Substitutions in a nanobody against a MarR family regulator

A tyrosine on one of the target's helices stands out at this site, touched by the starting nanobody's framework, CDR2 and CDR3 alike. The target is a MarR family winged helix-turn-helix transcriptional regulator from an uncultured Methanobrevibacter species. All structures and binding changes here are computed, not measured.

Target sequence: MKRAYDDLNPTDLTYLINIFYHQNCSQRDLADLLFVSESNVAQIIKRLERNEYITRTPDERNKSRKIINLTVKGKNTVFMIIKNMYEWEAEFFKDYSSEDVGKFKRMLYEYSQKTINSS

Starting nanobody: QVQLQESGGGLVQPGGSLRLSCAASGDFSDITGVGWYRQAPGHQRELVAVKFDPDTILYTESVKGRFTISRDNARKMVYLQMNSLKPEDTAVYYCNARMEVDKNDFFITDAYWGQGTQVTVSS

Co-folded model of the target and the binder:
Amino acid sequence: MKRAYDDLNPTDLTYLINIFYHQNCSQRDLADLLFVSESNVAQIIKRLERNEYITRTPDERNKSRKIINLTVKGKNTVFMIIKNMYEWEAEFFKDYSSEDVGKFKRMLYEYSQKTINSS
Amino acid sequence: QVQLQESGGGLVQPGGSLRLSCAASGDFSDITGVGWYRQAPGHQRELVAVKFDPDTILYTESVKGRFTISRDNARKMVYLQMNSLKPEDTAVYYCNARMEVDKNDFFITDAYWGQGTQVTVSS
């Protein structure tokens, strides 16, 4: 990270990126997506909301469901994360073809999935 | 696979405008993110703008309000409208397109790059 916010840890960053990518998700959706308990999600979401990175609003189609979205502060934070990550990636792979990078990324992904599923 | 080709670069005076185009060939419909990067001599490639489906657009601070990214799926095009150009915008501009390997993993994407188009802002 180019700049650290004192009230964010690496897990918080993972949550912010997933909230950005899966807009209008609920706490249950995040628990399913991240393979964690709803209790863990609730703790993190309360902290992120308290620190003004996210908001929760009722879903108009299912009013018992609250949807989670980024604030302006949250969006700016995610942009800095994406910018740093994508610029690092572009520099790291600059001397490799897109084909080779794609093969490497797919092999890495497949390896990690087989390790998870084997346990 | 997606292949990308940029065009529209050139020499302009400060305050001028250019519209960069990026023509895609291949299966553009699977692309979930498009973007523009730029690289000045002696610098690393800098992210300028990115557009993620469905409606999220992000710009680096130095170009906000001056540059506009857009995507035309029917024509398989990505554009960068650049207004109020400054000498510090001088760079090679690269089109980028991304396809997620897994919809649940933002960090793992296939990325496709164009060959770049030169933009020079000089009096």

That tyrosine is target Tyr86. Numbering runs sequentially along each chain, not by an antibody scheme. Every substitution is in the binder, and each mutant is built on and compared with the baseline, the best design so far.

1. Arg98Gly, Glu100Asp and Tyr112Trp all fall in CDR3. Arg98 lies against target Tyr86 and forms a salt bridge with Glu89, Glu100 hydrogen-bonds to target Tyr21, and Tyr112 has no lasting contact. Against the target, the trio makes for a far worse predicted binder. No reliable pose emerges. Losing arginine's reach and charge is a plausible cause, though it is not isolated.

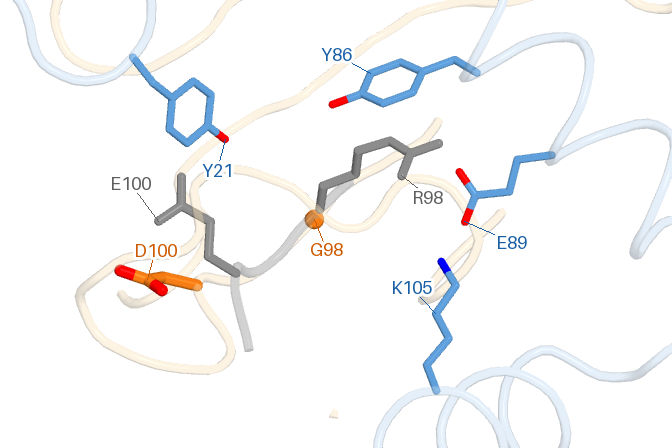
Arg98Gly and Glu100Asp overlaid on the earlier pose near target Tyr21, Tyr86, Glu89 and Lys105, with old side chains gray, new ones orange and target residues blue. Here and below, any dashes link polar atoms that lie close in one sampled model; the text counts only contacts that most of the models share.

2. Pro54Asn replaces a CDR2 proline that makes no steady contact. It appears beneficial to predicted binding and becomes the baseline. Asn54 hydrogen-bonds to the backbone of target Phe20, and binder Asp53 takes over from Glu100 in bonding to target Tyr21. The gain likely comes from the amide donor, which proline lacks, perhaps helped by a freer loop.

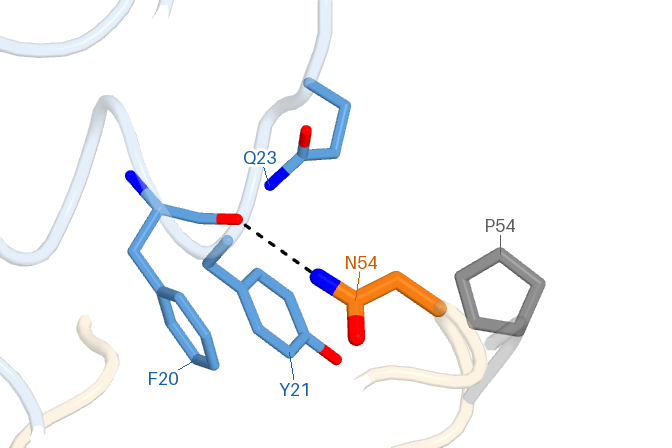
Pro54Asn beside target Phe20, Tyr21 and Gln23.

3. Leu58Ile in CDR2 accompanies Phe107Tyr and Ile108Gly in CDR3. Leu58 touches target Phe79, Phe107 target Ile17 and Met85, and Ile108 target Lys105 and Tyr109. Predicted affinity: flat. Ile58 adds target Ile82, Tyr107 moves to target Leu108 and Tyr109, and Gly108 loses contact. The tyrosine may be covering the surface that glycine vacates.

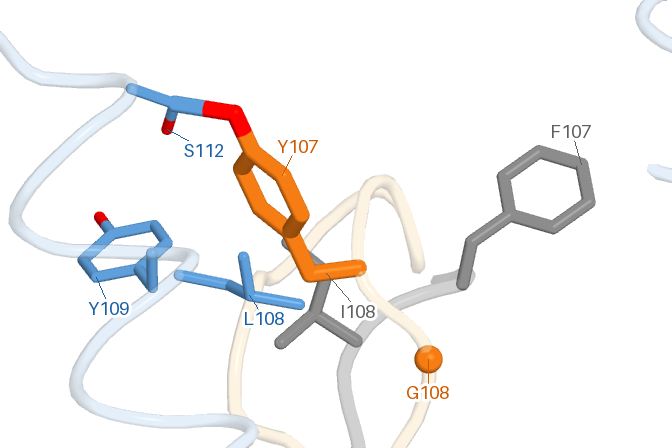
Phe107Tyr and Ile108Gly, with the old binder overlaid on the new pose, near target Leu108, Tyr109 and Ser112.

4. Asp110Tyr removes a CDR3 salt bridge to target Arg106. Against the target, it makes for an essentially unchanged binder in the model. Tyr110 hydrogen-bonds to the same arginine and rests against it and target Gly102, which probably compensates for the lost charge pair.

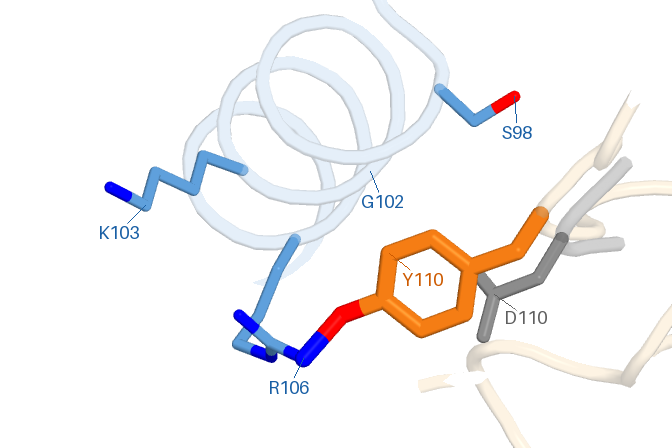
Asp110Tyr among target Ser98, Gly102, Lys103 and Arg106.

5. Phe107Gly and Tyr112Phe alter two CDR3 rings, the first lying on target Ile17 and Met85, the second grazing target Ser98. The pair appears inconsequential for predicted binding. Neither new residue holds a contact, while binder Phe52 picks up target Tyr21. Despite its hydrophobic partners, Phe107 seems dispensable in this baseline.

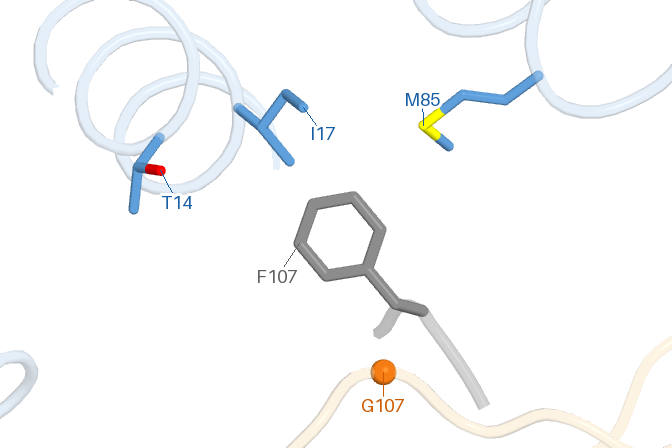
Phe107Gly near target Thr14, Ile17 and Met85.

6. Asp53Tyr in CDR2 joins Arg98Val and Thr109Asp in CDR3. Asp53 bonds to target Tyr21, Arg98 engages target Tyr86 and Glu89, and the Thr109 backbone bonds to target Lys105. Predicted affinity: sharply down. The model finds no dependable pose. Valine cannot pair with Glu89, so suspicion returns to position 98, although either companion could contribute.

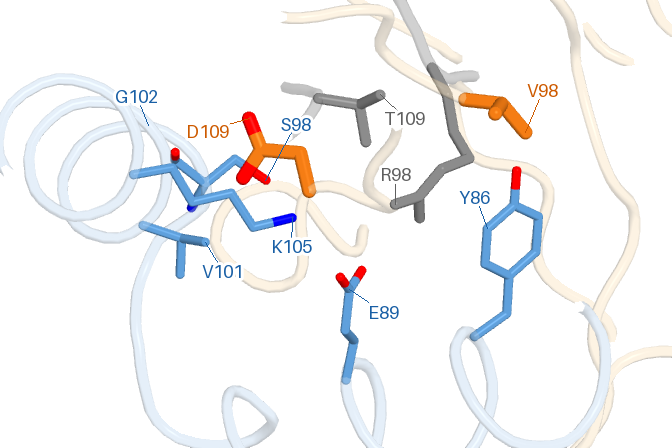
Arg98Val and Thr109Asp overlaid on the earlier pose near target Tyr86, Glu89 and Lys105.

7. Thr56Glu and Leu58Tyr in CDR2 come with Val101Ile in CDR3. The old residues touch target Phe20, Phe79 and Tyr109, respectively. Against the target, the set makes for a better predicted binder, and all three carry forward. Glu56 forms a salt bridge with target Lys75 and adds Phe79, Tyr58 extends to target Lys83, and Ile101 to target Lys105. Binder Asp53 loses its bond to target Tyr21. Longer side chains and a complementary charge plausibly explain the gain, but the credit cannot be divided.

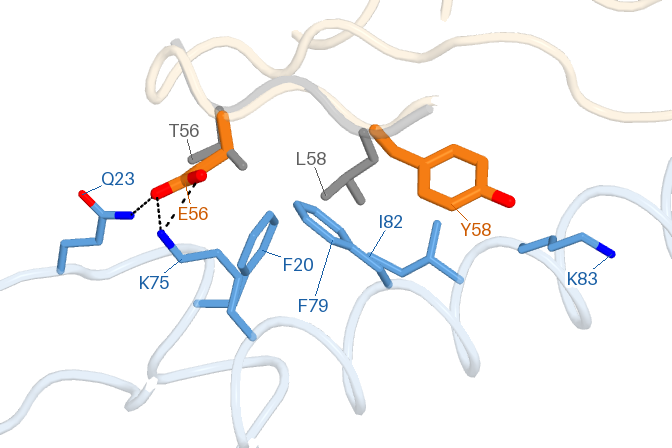
Thr56Glu and Leu58Tyr near target Phe20, Lys75, Phe79 and Lys83.

8. Phe28Thr in CDR1 is combined with Glu100Pro and Ile108Leu in CDR3. Phe28 has no stable contact, Glu100 only brushes target Tyr21, and Ile108 meets target Lys105, Leu108 and Tyr109. The combination appears inconsequential for predicted binding. Thr28 and Pro100 stay clear of the target, and the new leucine keeps target Lys105 and Tyr109. Probably little of value is lost.

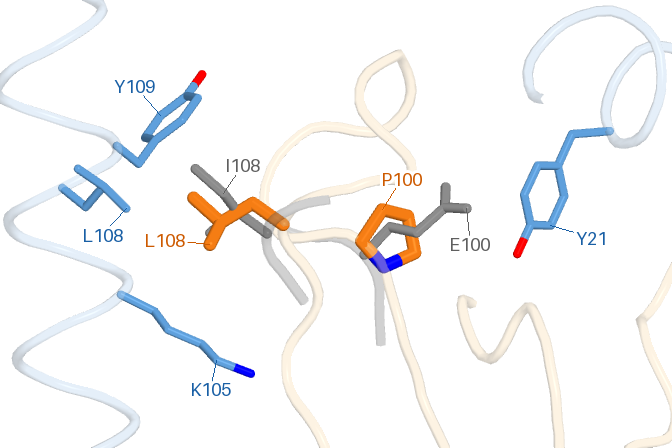
Ile108Leu and Glu100Pro near target Tyr21, Lys105, Leu108 and Tyr109.

9. Asn54Asp in CDR2 is joined by Ile101Phe and Phe107Val in CDR3. Asn54 bonds to the target Phe20 backbone and touches Gln23, Ile101 lies on target Lys105 and Tyr109, and Phe107 on target Ile17 and Met85. Predicted affinity: far lower. Asp54 loses the bond, Phe101 trades target Lys105 for Arg106, and Val107 loses contact. Because position 107 tolerated glycine earlier, the likelier causes are aspartate's lack of a side-chain donor and the bulk at 101.

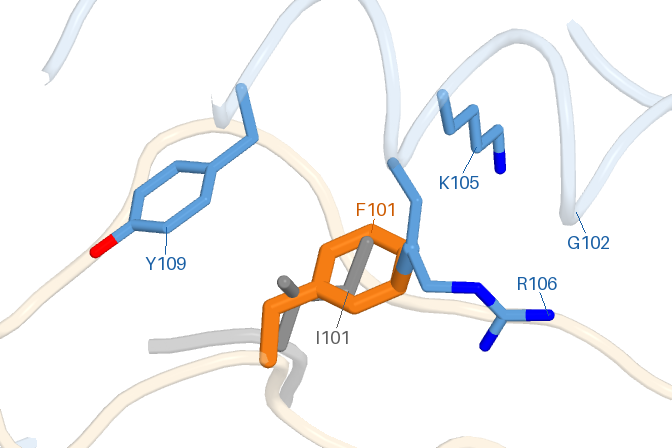
Ile101Phe near target Gly102, Lys105, Arg106 and Tyr109.

10. Asn54Gly and Ile101Val shrink two of those residues, which contact target Phe20 and Gln23, and target Lys105 and Tyr109, respectively. Against the target, they make for a worse predicted binder. Gly54 holds no contact and Val101 reaches only target Arg106. Glycine's failure to replace the amide fits the value of Asn54, though the shorter valine may share responsibility.

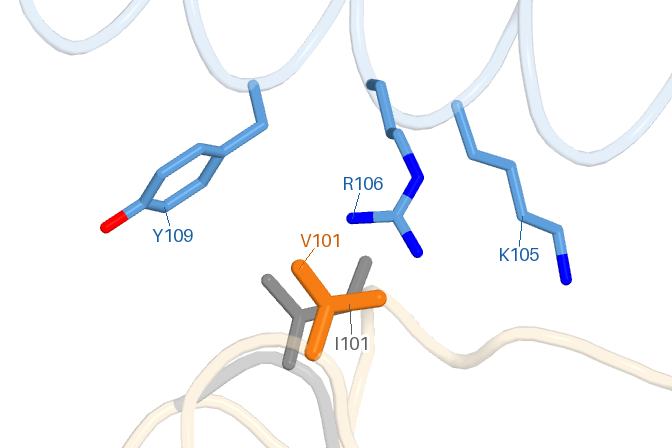
Ile101Val near target Lys105, Arg106 and Tyr109.

11. Asp102Glu, Thr109Glu and Asp110Tyr change CDR3 residues that bond to target Tyr109, Lys105 and Arg106, respectively. They appear inconsequential for predicted binding. Glu102 still touches target Tyr109 without the hydrogen bond, Glu109 preserves the backbone bond, and Tyr110 sits on target Gly102. New hydrogen bonds from binder Arg98 to target Tyr86 and binder Ala111 to target Ser98 may offset the losses.

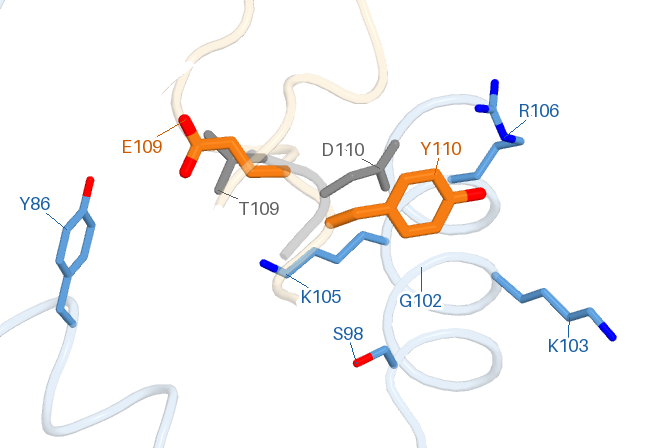
Asp110Tyr and Thr109Glu near target Gly102, Lys105 and Arg106.

12. Gly33Ala changes a CDR1 residue with no steady contact, and Ile108Leu revisits the CDR3 residue on target Lys105, Leu108 and Tyr109. Predicted affinity: up, and both enter the baseline. Ala33 stays off the target, while the leucine retains target Lys105 and Tyr109. Binder Asp53 regains its bond to target Tyr21, and binder Phe52 shifts from that ring to Tyr86. The substituted residues' own contacts do not explain the gain. Alanine may steady the neighboring loops, but it is never tested alone.

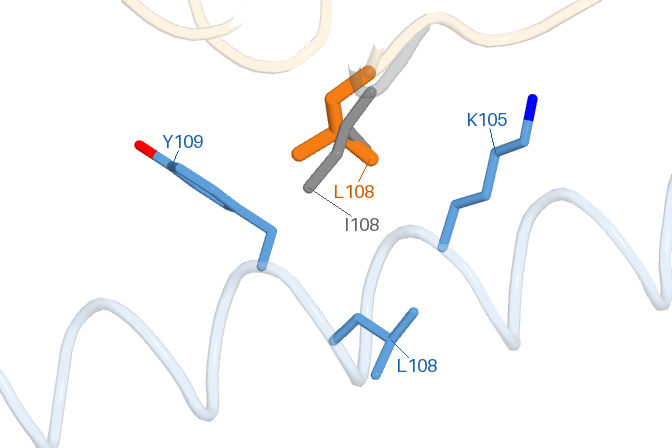
Ile108Leu against target Lys105, Leu108 and Tyr109.

13. Thr32Gln, Tyr58His and Phe106Trp span CDR1, CDR2 and CDR3. Thr32 skims target Tyr21, Tyr58 covers target Phe79 and Lys83, and Phe106 sits among target Ile17, Tyr21 and Ile82. Against the target, these make for a worse binder in the model. Gln32 settles on Tyr21 and Trp106 adds target Met85 and Tyr86, but His58 loses Lys83 and binder Phe107 loses target Ile81 and Ile82. Tryptophan may crowd its neighbor, and histidine offers less hydrophobic surface.

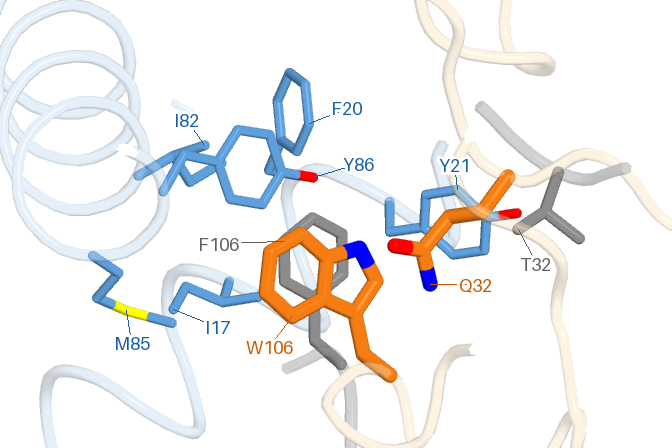
Phe106Trp and Thr32Gln near target Ile17, Tyr21, Ile82, Met85 and Tyr86.

14. Thr109Ser and Ala111Arg alter CDR3, where the Thr109 backbone bonds to target Lys105 and Ala111 barely reaches target Ser98. The pair appears detrimental to predicted binding. Ser109 keeps the bond. Arg111 forms a salt bridge with target Glu89, touches Phe93 and bonds to Ser98 through the backbone, but also approaches Lys105. Repulsion there, along with CDR2 contacts lost at target Tyr21 and Tyr86, may outweigh these gains.

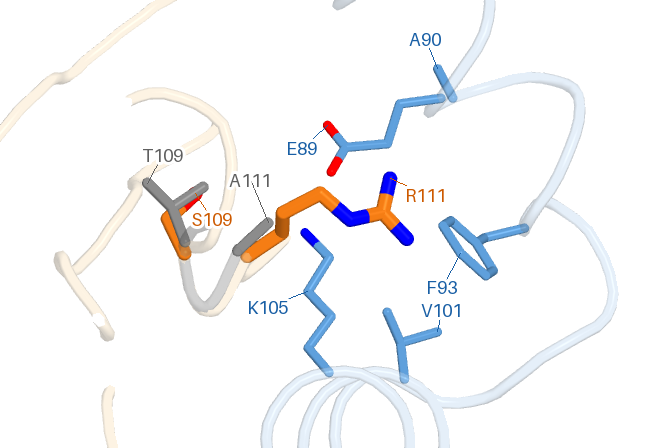
Ala111Arg and Thr109Ser near target Glu89, Phe93 and Lys105.

15. Phe52His in CDR2 and Arg98Met in CDR3 replace two residues on target Tyr86. Phe52 also meets target Phe20 and Ile82, and Arg98 pairs with target Glu89. Predicted affinity: steeply down. No trustworthy pose remains. Methionine keeps much of arginine's length without its charge, again suggesting that the salt bridge matters, though a polar histidine in the hydrophobic patch could also be costly.

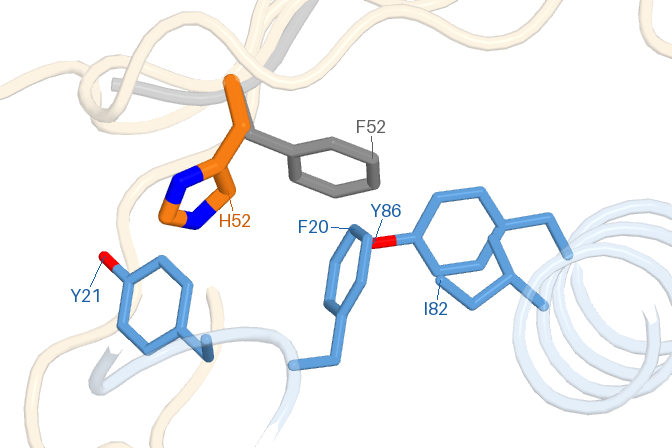
Phe52His overlaid on the earlier pose among target Phe20, Tyr21, Ile82 and Tyr86.

16. Ile57Phe in CDR2 accompanies Ile101Thr and Asp110Lys in CDR3. Ile57 grazes target Phe79, Ile101 spans target Lys105, Arg106 and Tyr109, and Asp110 pairs with Arg106. Against the target, they make for a worse predicted binder. Phe57 remains marginal, Thr101 scarcely touches Arg106, and Lys110 loses the salt bridge. Less hydrophobic cover and a positive charge facing a basic surface are the likely costs.

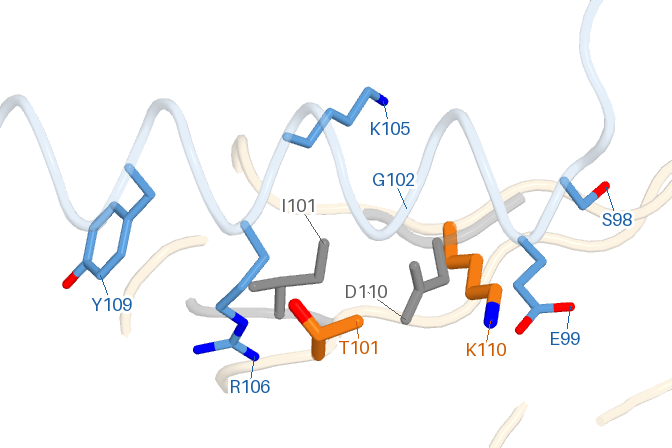
Asp110Lys and Ile101Thr near target Ser98, Glu99, Lys105, Arg106 and Tyr109.

The best design is mutant 12, carrying Gly33Ala, Pro54Asn, Thr56Glu, Leu58Tyr, Val101Ile and Ile108Leu. It has a confidently modelled interface and is predicted to bind far better than the start.

Final sequence: QVQLQESGGGLVQPGGSLRLSCAASGDFSDITAVGWYRQAPGHQRELVAVKFDNDEIYYTESVKGRFTISRDNARKMVYLQMNSLKPEDTAVYYCNARMEIDKNDFFLTDAYWGQGTQVTVSS

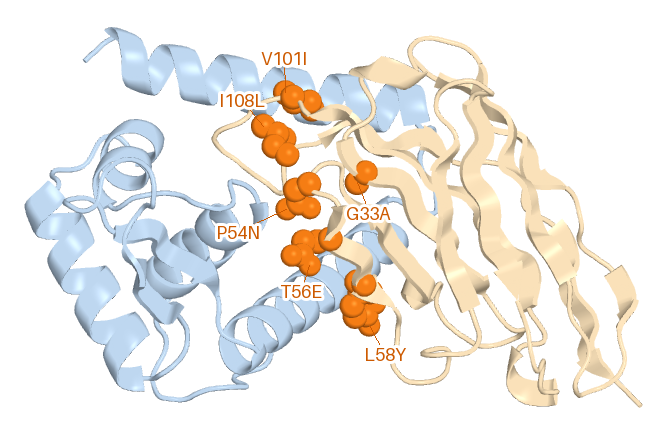
The final complex, with the target pale blue, the binder pale orange and side chains that differ from the start as orange spheres.

The predictions favor a binder that surrounds target Tyr86 and covers the hydrophobic surface of Ile17, Phe20, Tyr21, Phe79 and Ile82, using binder Phe52, Tyr58 and Phe106, with framework Tyr37 and Leu47 alongside. They favor keeping Arg98 opposite target Glu89: every mutant lacking it loses its pose, though each has other substitutions too. The clearest single gain is binder Asn54, an amide that reaches the target backbone at Phe20. Glu56 complements target Lys75, and the aliphatic Ile101 and Leu108 suit target Lys105 and Tyr109.

Binder position 110 accepts aspartate or tyrosine near target Arg106, while positions 100, 107 and 112 seem forgiving. Judging from combined substitutions, the predictions disfavor added positive charge at 110 or 111, aspartate or glycine at 54, a smaller or aromatic residue at 101, histidine at 52 or 58, and extra bulk at 106.